The target was a transmembrane protein from Pseudomonadota.

Target sequence: MHTRTKKILDFWFKETPPKKRFQRHKDFDALIKKNFLKDYELAGSNEYDDWQDSPLGSLALVILFDQFSRNMFRDDPKAFIQDHKARLIVNDSVYAGFLDEMDQDQRLFMILPLIHSEEITDHDMAYYLLDKFLKDHPGLISIKKSWKDHTLVIKKFHRYPHRNLVLVRKSTPEEIEFLAQPNSSW

Starting binder sequence: MTREKHALVRRLSGEVYEGVQALLREARRRGPELEEDPRLMREAFELLDRAVPFFAELRARLA

All structures and binding effects described here came from computation rather than measurement.

## Trial 1: Y17H

The binder mutation Y17->H gave a much higher predicted affinity than the starting design. In helix 1, tyrosine had rested against target N91 and hydrogen-bonded to D122. Histidine instead hydrogen-bonded to target N91 and Y95 and touched M125, suggesting that the smaller ring placed its polar atoms better. This variant became the template, the running best on which further mutations were made.

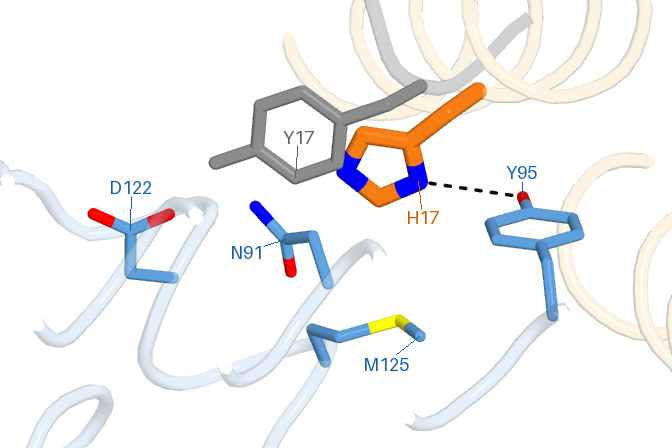
Y17->H with target N91, Y95, D122 and M125; the old side chain is gray, the new one orange and target residues blue. In every panel, a dashed line is a polar contact in that particular model; the text goes by what most predictions agree on, which may be fewer bonds.

## Trial 2: Positions 28 and 45

With R28->V/F45->Y, predicted affinity was far lower than for the template. Binder R28 had formed a salt bridge with target D124, while F45 in helix 2 lay against target D124 and Y128. The variant could not be placed reliably on the target, and neither mutation could be blamed individually.

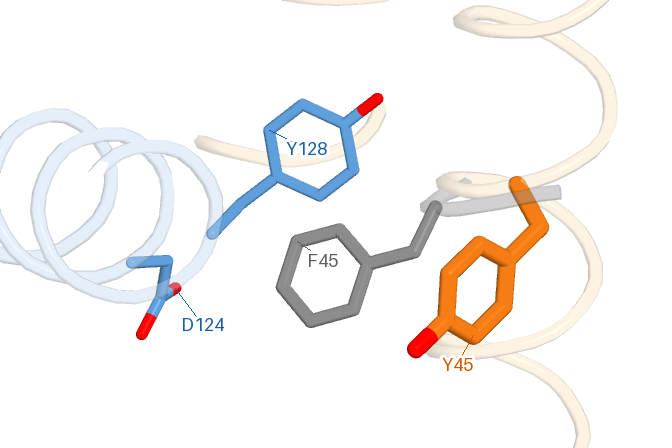
F45->Y overlaid on the template pose, with target D124 and Y128.

## Trial 3: Positions 13 and 49

S13->L/D49->L lowered predicted affinity sharply, leaving no dependable binding arrangement. Binder S13 had touched target Y95, and binder D49 had made a hydrogen bond to target Y128 and a salt bridge to K132. Added bulk at the first site or lost polar bonding at the second could have been responsible.

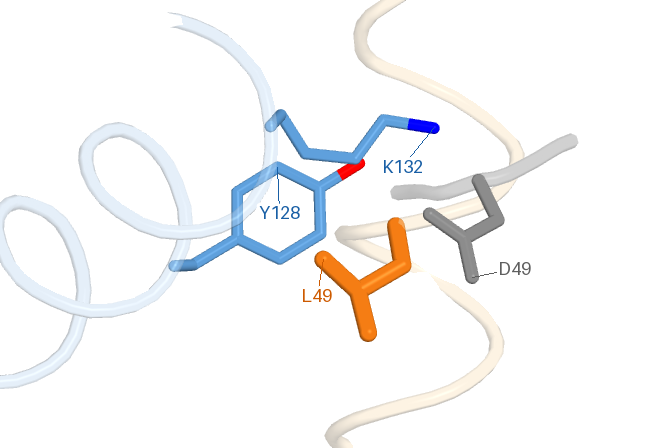
Binder D49->L overlaid on the template pose, with target Y128 and K132.

## Trial 4: Position 17

Predicted affinity was much lower after H17->Q, and the binder's placement became uncertain. Glutamine can also form hydrogen bonds, but its flexible chain presumably could not reproduce the fit of the histidine ring against target N91, Y95 and M125.

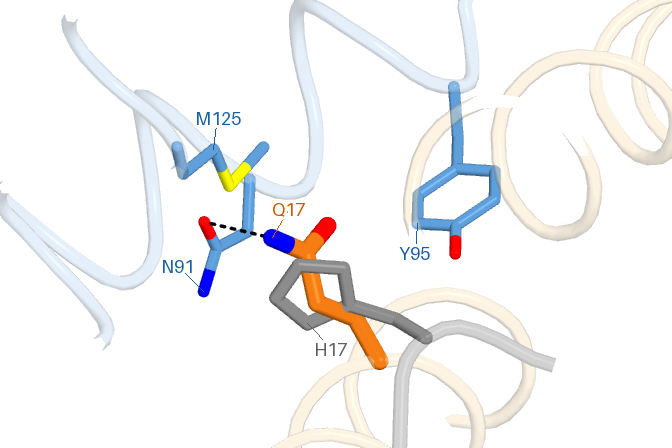
H17->Q with target N91, Y95 and M125.

## Trial 5: Positions 13 and 34

The pair S13->F/L34->F produced a far lower predicted affinity. In the template, S13 sat against target Y95, and the binder's loop residue L34 touched target I120 and H158. An aromatic ring may have crowded either site, but no reliable complex emerged to show which.

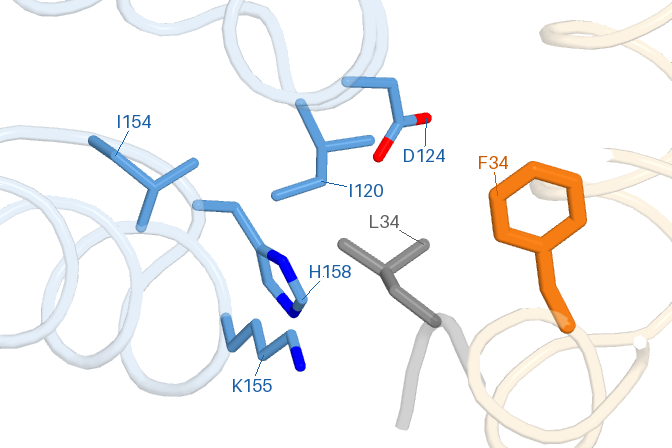
L34->F overlaid on the template pose, with target I120, D124, I154, K155 and H158.

## Trial 6: Position 49

On its own, binder D49->V made predicted affinity much lower. The bound geometry was unresolved, but valine could offer neither aspartate's hydrogen bond to target Y128 nor its charge near K132. Its branched side chain is also a mediocre fit for a helix.

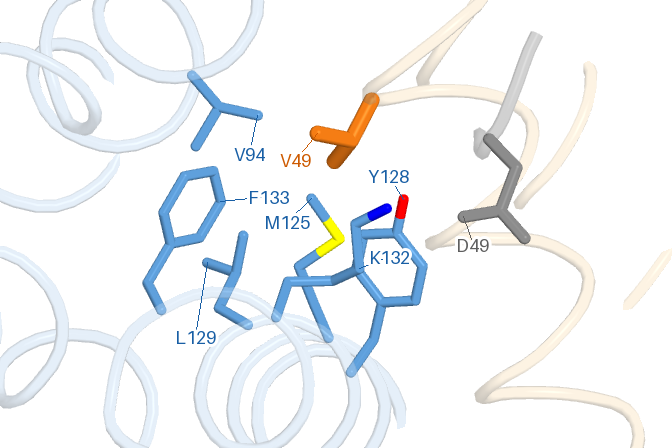
Binder D49->V overlaid on the template pose, with target V94, M125, Y128, L129, K132 and F133.

## Trial 7: Position 48

L48->M left predicted affinity essentially unchanged and was not retained. Like leucine, methionine nestled against target V94, Y95, M125 and Y128, although some contacts shifted elsewhere. This largely hydrophobic patch appeared to accept either nonpolar side chain.

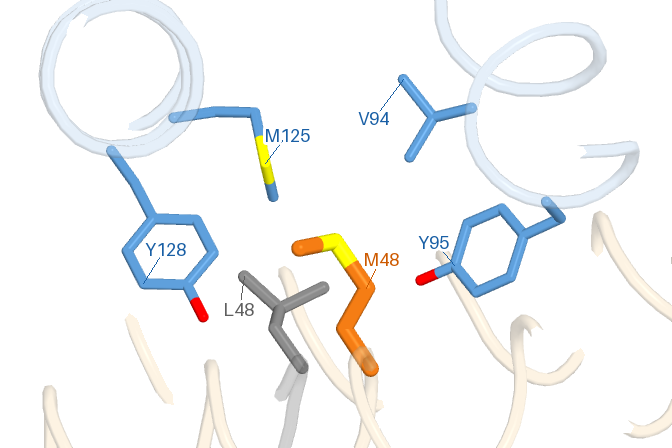
L48->M with target V94, Y95, M125 and Y128.

## Trial 8: Position 24

A far lower predicted affinity followed L24->Y. Leucine in helix 1 had lain against target T121 and D124. The larger tyrosine may not have fitted there, though the variant yielded no trustworthy structure in which to check this.

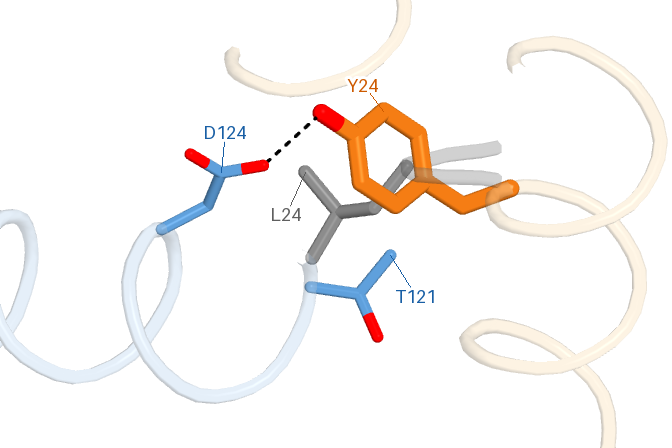
L24->Y with target T121 and D124.

## Trial 9: Positions 17 and 59

For H17->F/R59->K, predicted affinity was much lower. Phenylalanine still touched target N91 and M125 but lacked histidine's hydrogen bonds to N91 and Y95. In helix 2, lysine stayed beside target A96 but lost arginine's salt bridge and backbone hydrogen bond with target D92. Either loss of polar bonding could have contributed.

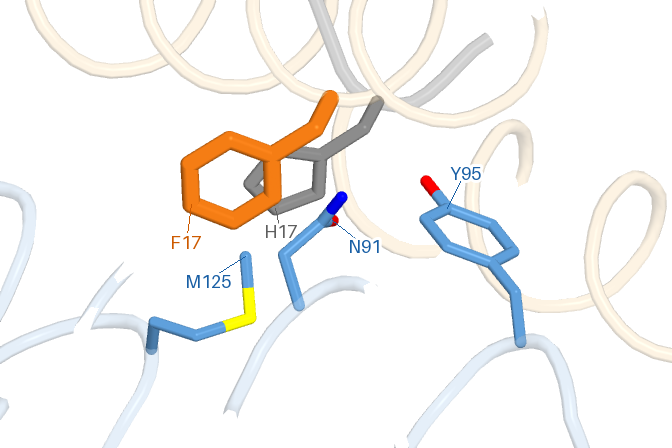
H17->F with target N91, Y95 and M125.

## Trial 10: Position 49

Binder D49->Y lowered predicted affinity greatly, and no convincing bound structure was obtained. Although tyrosine can hydrogen-bond, its bulky, neutral side chain was apparently a poor substitute for a carboxylate beside target Y128 and K132.

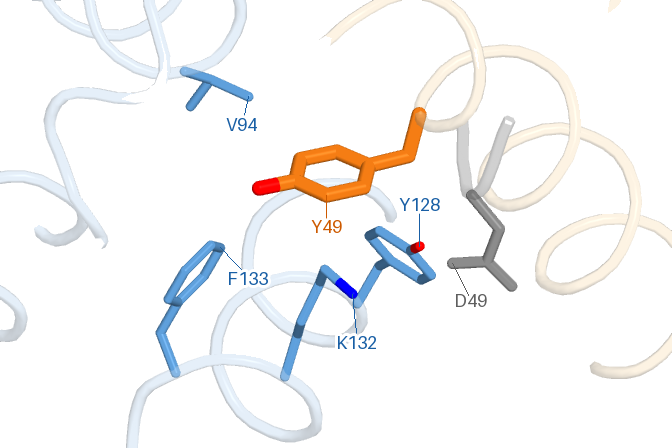
Binder D49->Y with target V94, Y128, K132 and F133.

## Trial 11: Position 28

Predicted affinity stayed about the same with R28->E, so the template kept arginine. Both side chains touched target I120 and D124. Glutamate replaced the salt bridge to D124 with a pairing of like charges, but also removed a positive charge from beside target K155. These effects may have offset each other, or charge may have mattered little here.

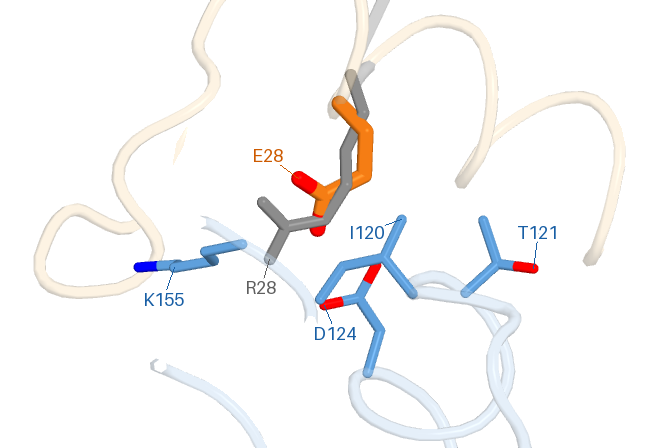
R28->E with target I120, T121, D124 and K155.

## Trial 12: Position 3

R3->H gave a higher predicted affinity and joined H17 in the template. Near the start of helix 1, arginine had made no lasting contact with the target. Histidine settled against target D49, D50 and D53 and hydrogen-bonded to D53, while binder H6 also gained contact with that residue. Extending the interface over this acidic patch probably outweighed losses elsewhere, including the salt bridge from binder R10 to target D92.

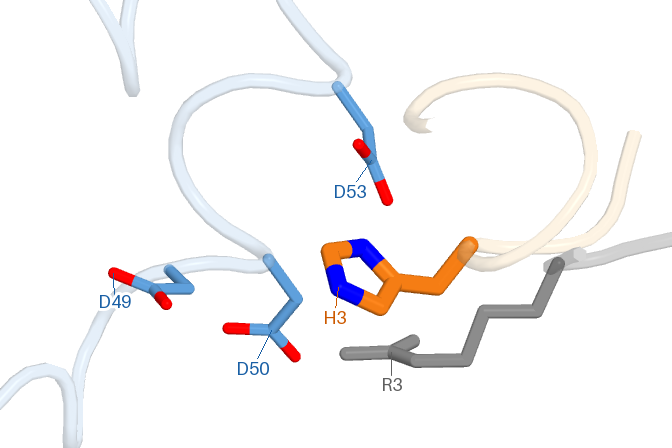
R3->H with target D49, D50 and D53, the previous binder overlaid on the new pose.

## Trial 13: Position 13

Against the updated template, S13->I had a much lower predicted affinity and no well-defined binding mode. Serine had fitted against target Y95. Limited room there would explain this result and would agree with the leucine and phenylalanine variants, although those carried second mutations.

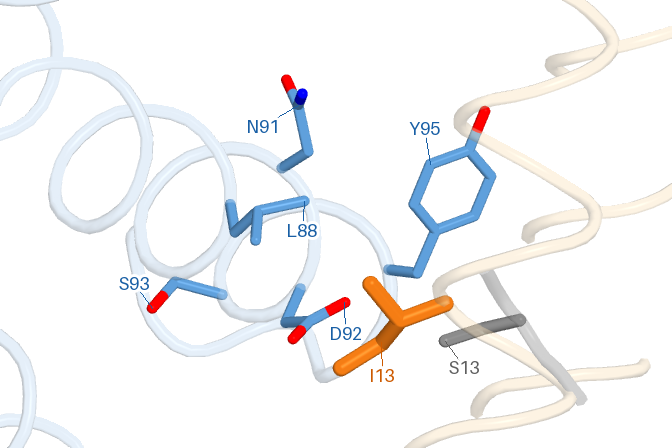
S13->I overlaid on the template pose, with target L88, N91, D92, S93 and Y95.

## Trial 14: Position 10

Predicted affinity fell steeply with R10->Y, and the binder could not be positioned with confidence. From helix 1, arginine had formed a salt bridge with target D53, hydrogen-bonded to the Q52 backbone and touched D92. A long, positively charged side chain likely suited these acidic surroundings better than a neutral ring.

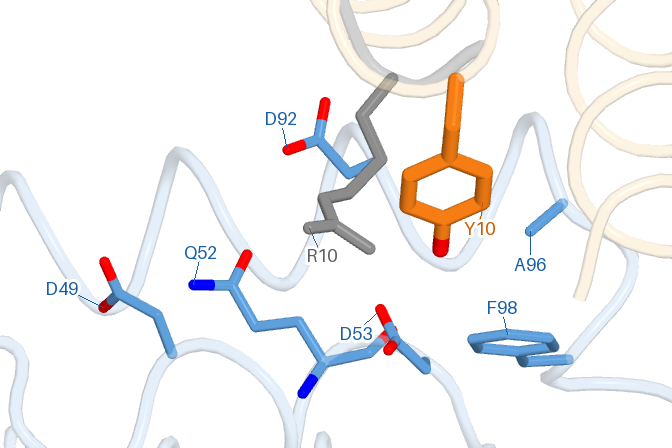
R10->Y overlaid on the template pose, with target D49, Q52, D53, D92, A96 and F98.

## Trial 15: Position 45

F45->L resulted in a lower predicted affinity. Phenylalanine had spanned target D124, M125 and Y128, whereas leucine reached only Y128. Hydrophobicity alone seemed insufficient, with the broad ring covering more of this target helix.

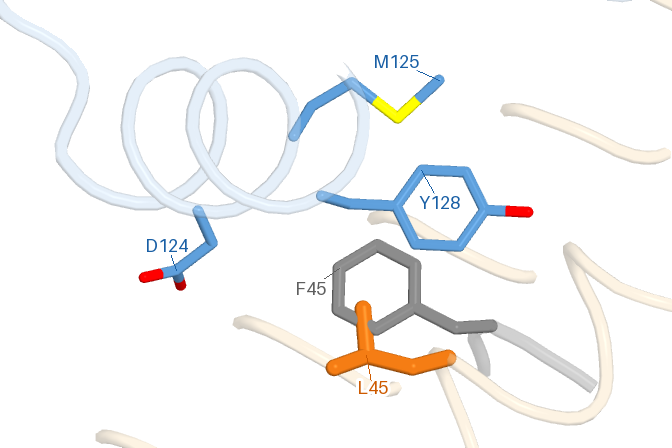
F45->L with target D124, M125 and Y128.

## Trial 16: Position 24

L24->V made no appreciable difference to predicted affinity and was not carried forward. Valine preserved leucine's contacts with target T121 and D124. Together with the tyrosine result, this suggested that the site tolerated a smaller aliphatic residue more readily than a large ring.

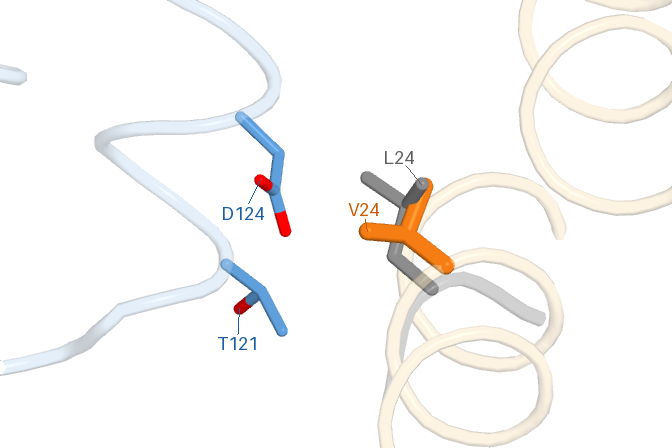
L24->V with target T121 and D124.

## Trial 17: Positions 34 and 37

Predicted affinity was higher with L34->S/D37->G, and both mutations entered the template. Neither loop position 34 nor helix 2 position 37 consistently touched the target in the preceding template or in the variant. Contacts therefore did not explain the gain, and the two mutations were not tested separately.

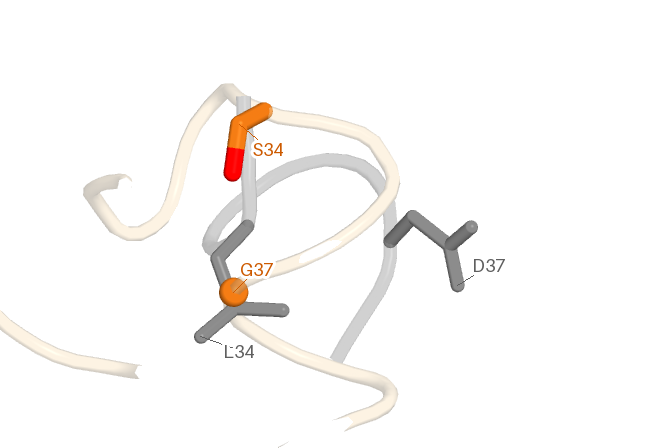
L34->S/D37->G, with no target residue near enough to be drawn.

## Trial 18: Position 49

Binder D49->E left predicted affinity about level, and the template kept aspartate. Glutamate retained the hydrogen bond to target Y128 and also leaned against it, but lost the salt bridge to target K132. Given the valine and tyrosine results, an acidic group able to bond to Y128 appeared more important than that particular salt bridge.

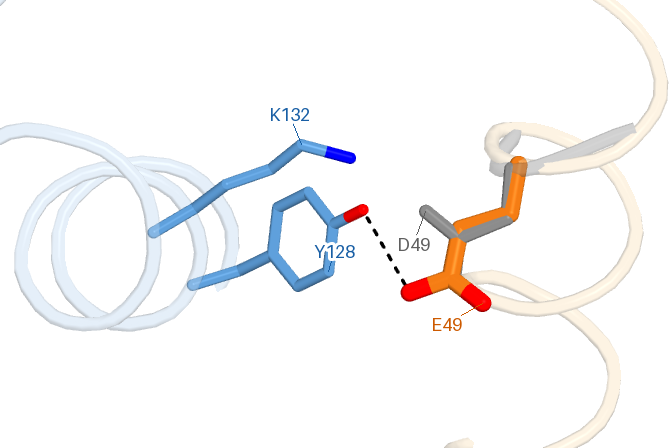
Binder D49->E with target Y128 and K132.

## Best design and target preferences

The best design carried R3->H/Y17->H/L34->S/D37->G. Its interface was modelled with confidence, and its predicted affinity was far higher than that of the starting design.

Final binder sequence: MTHEKHALVRRLSGEVHEGVQALLREARRRGPESEEGPRLMREAFELLDRAVPFFAELRARLA

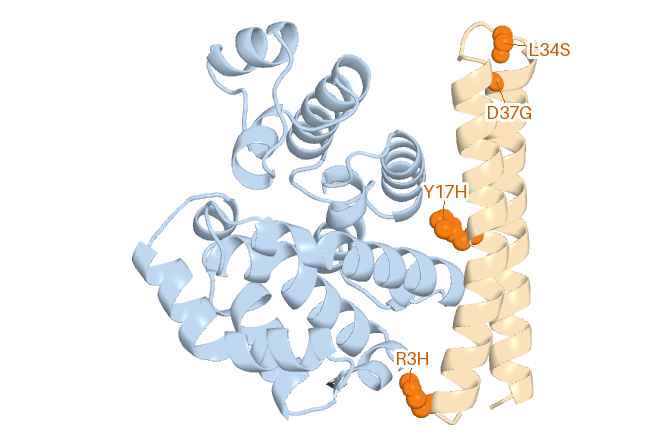
The final complex, with the target pale blue, the binder pale orange and side chains that differ from the start as orange spheres.

Along binder helix 1, the predictions favored polar side chains matched to specific partners. Histidine at position 17, bonded to target N91 and Y95, did far better than tyrosine or glutamine. The acidic patch around target D53 was best served by histidine at binder position 3 and arginine at 10. Binder position 13 favored a small serine beside target Y95, and position 24 accepted leucine or valine.

Along helix 2, the predictions favored phenylalanine at 45 across target D124, M125 and Y128, leucine or methionine at 48 on the hydrophobic patch around target Y95, and aspartate or glutamate at 49 beside target Y128. Away from the interface, serine at binder position 34 and glycine at 37 were favored as a pair, for reasons that remained unclear.

Charge reversal was tolerated at binder position 28. The changes to avoid, by predicted affinity, were added bulk at 13 or 24, tyrosine in place of arginine at 10, replacement of histidine at 17, loss of the ring at 45 and loss of the acidic group at 49.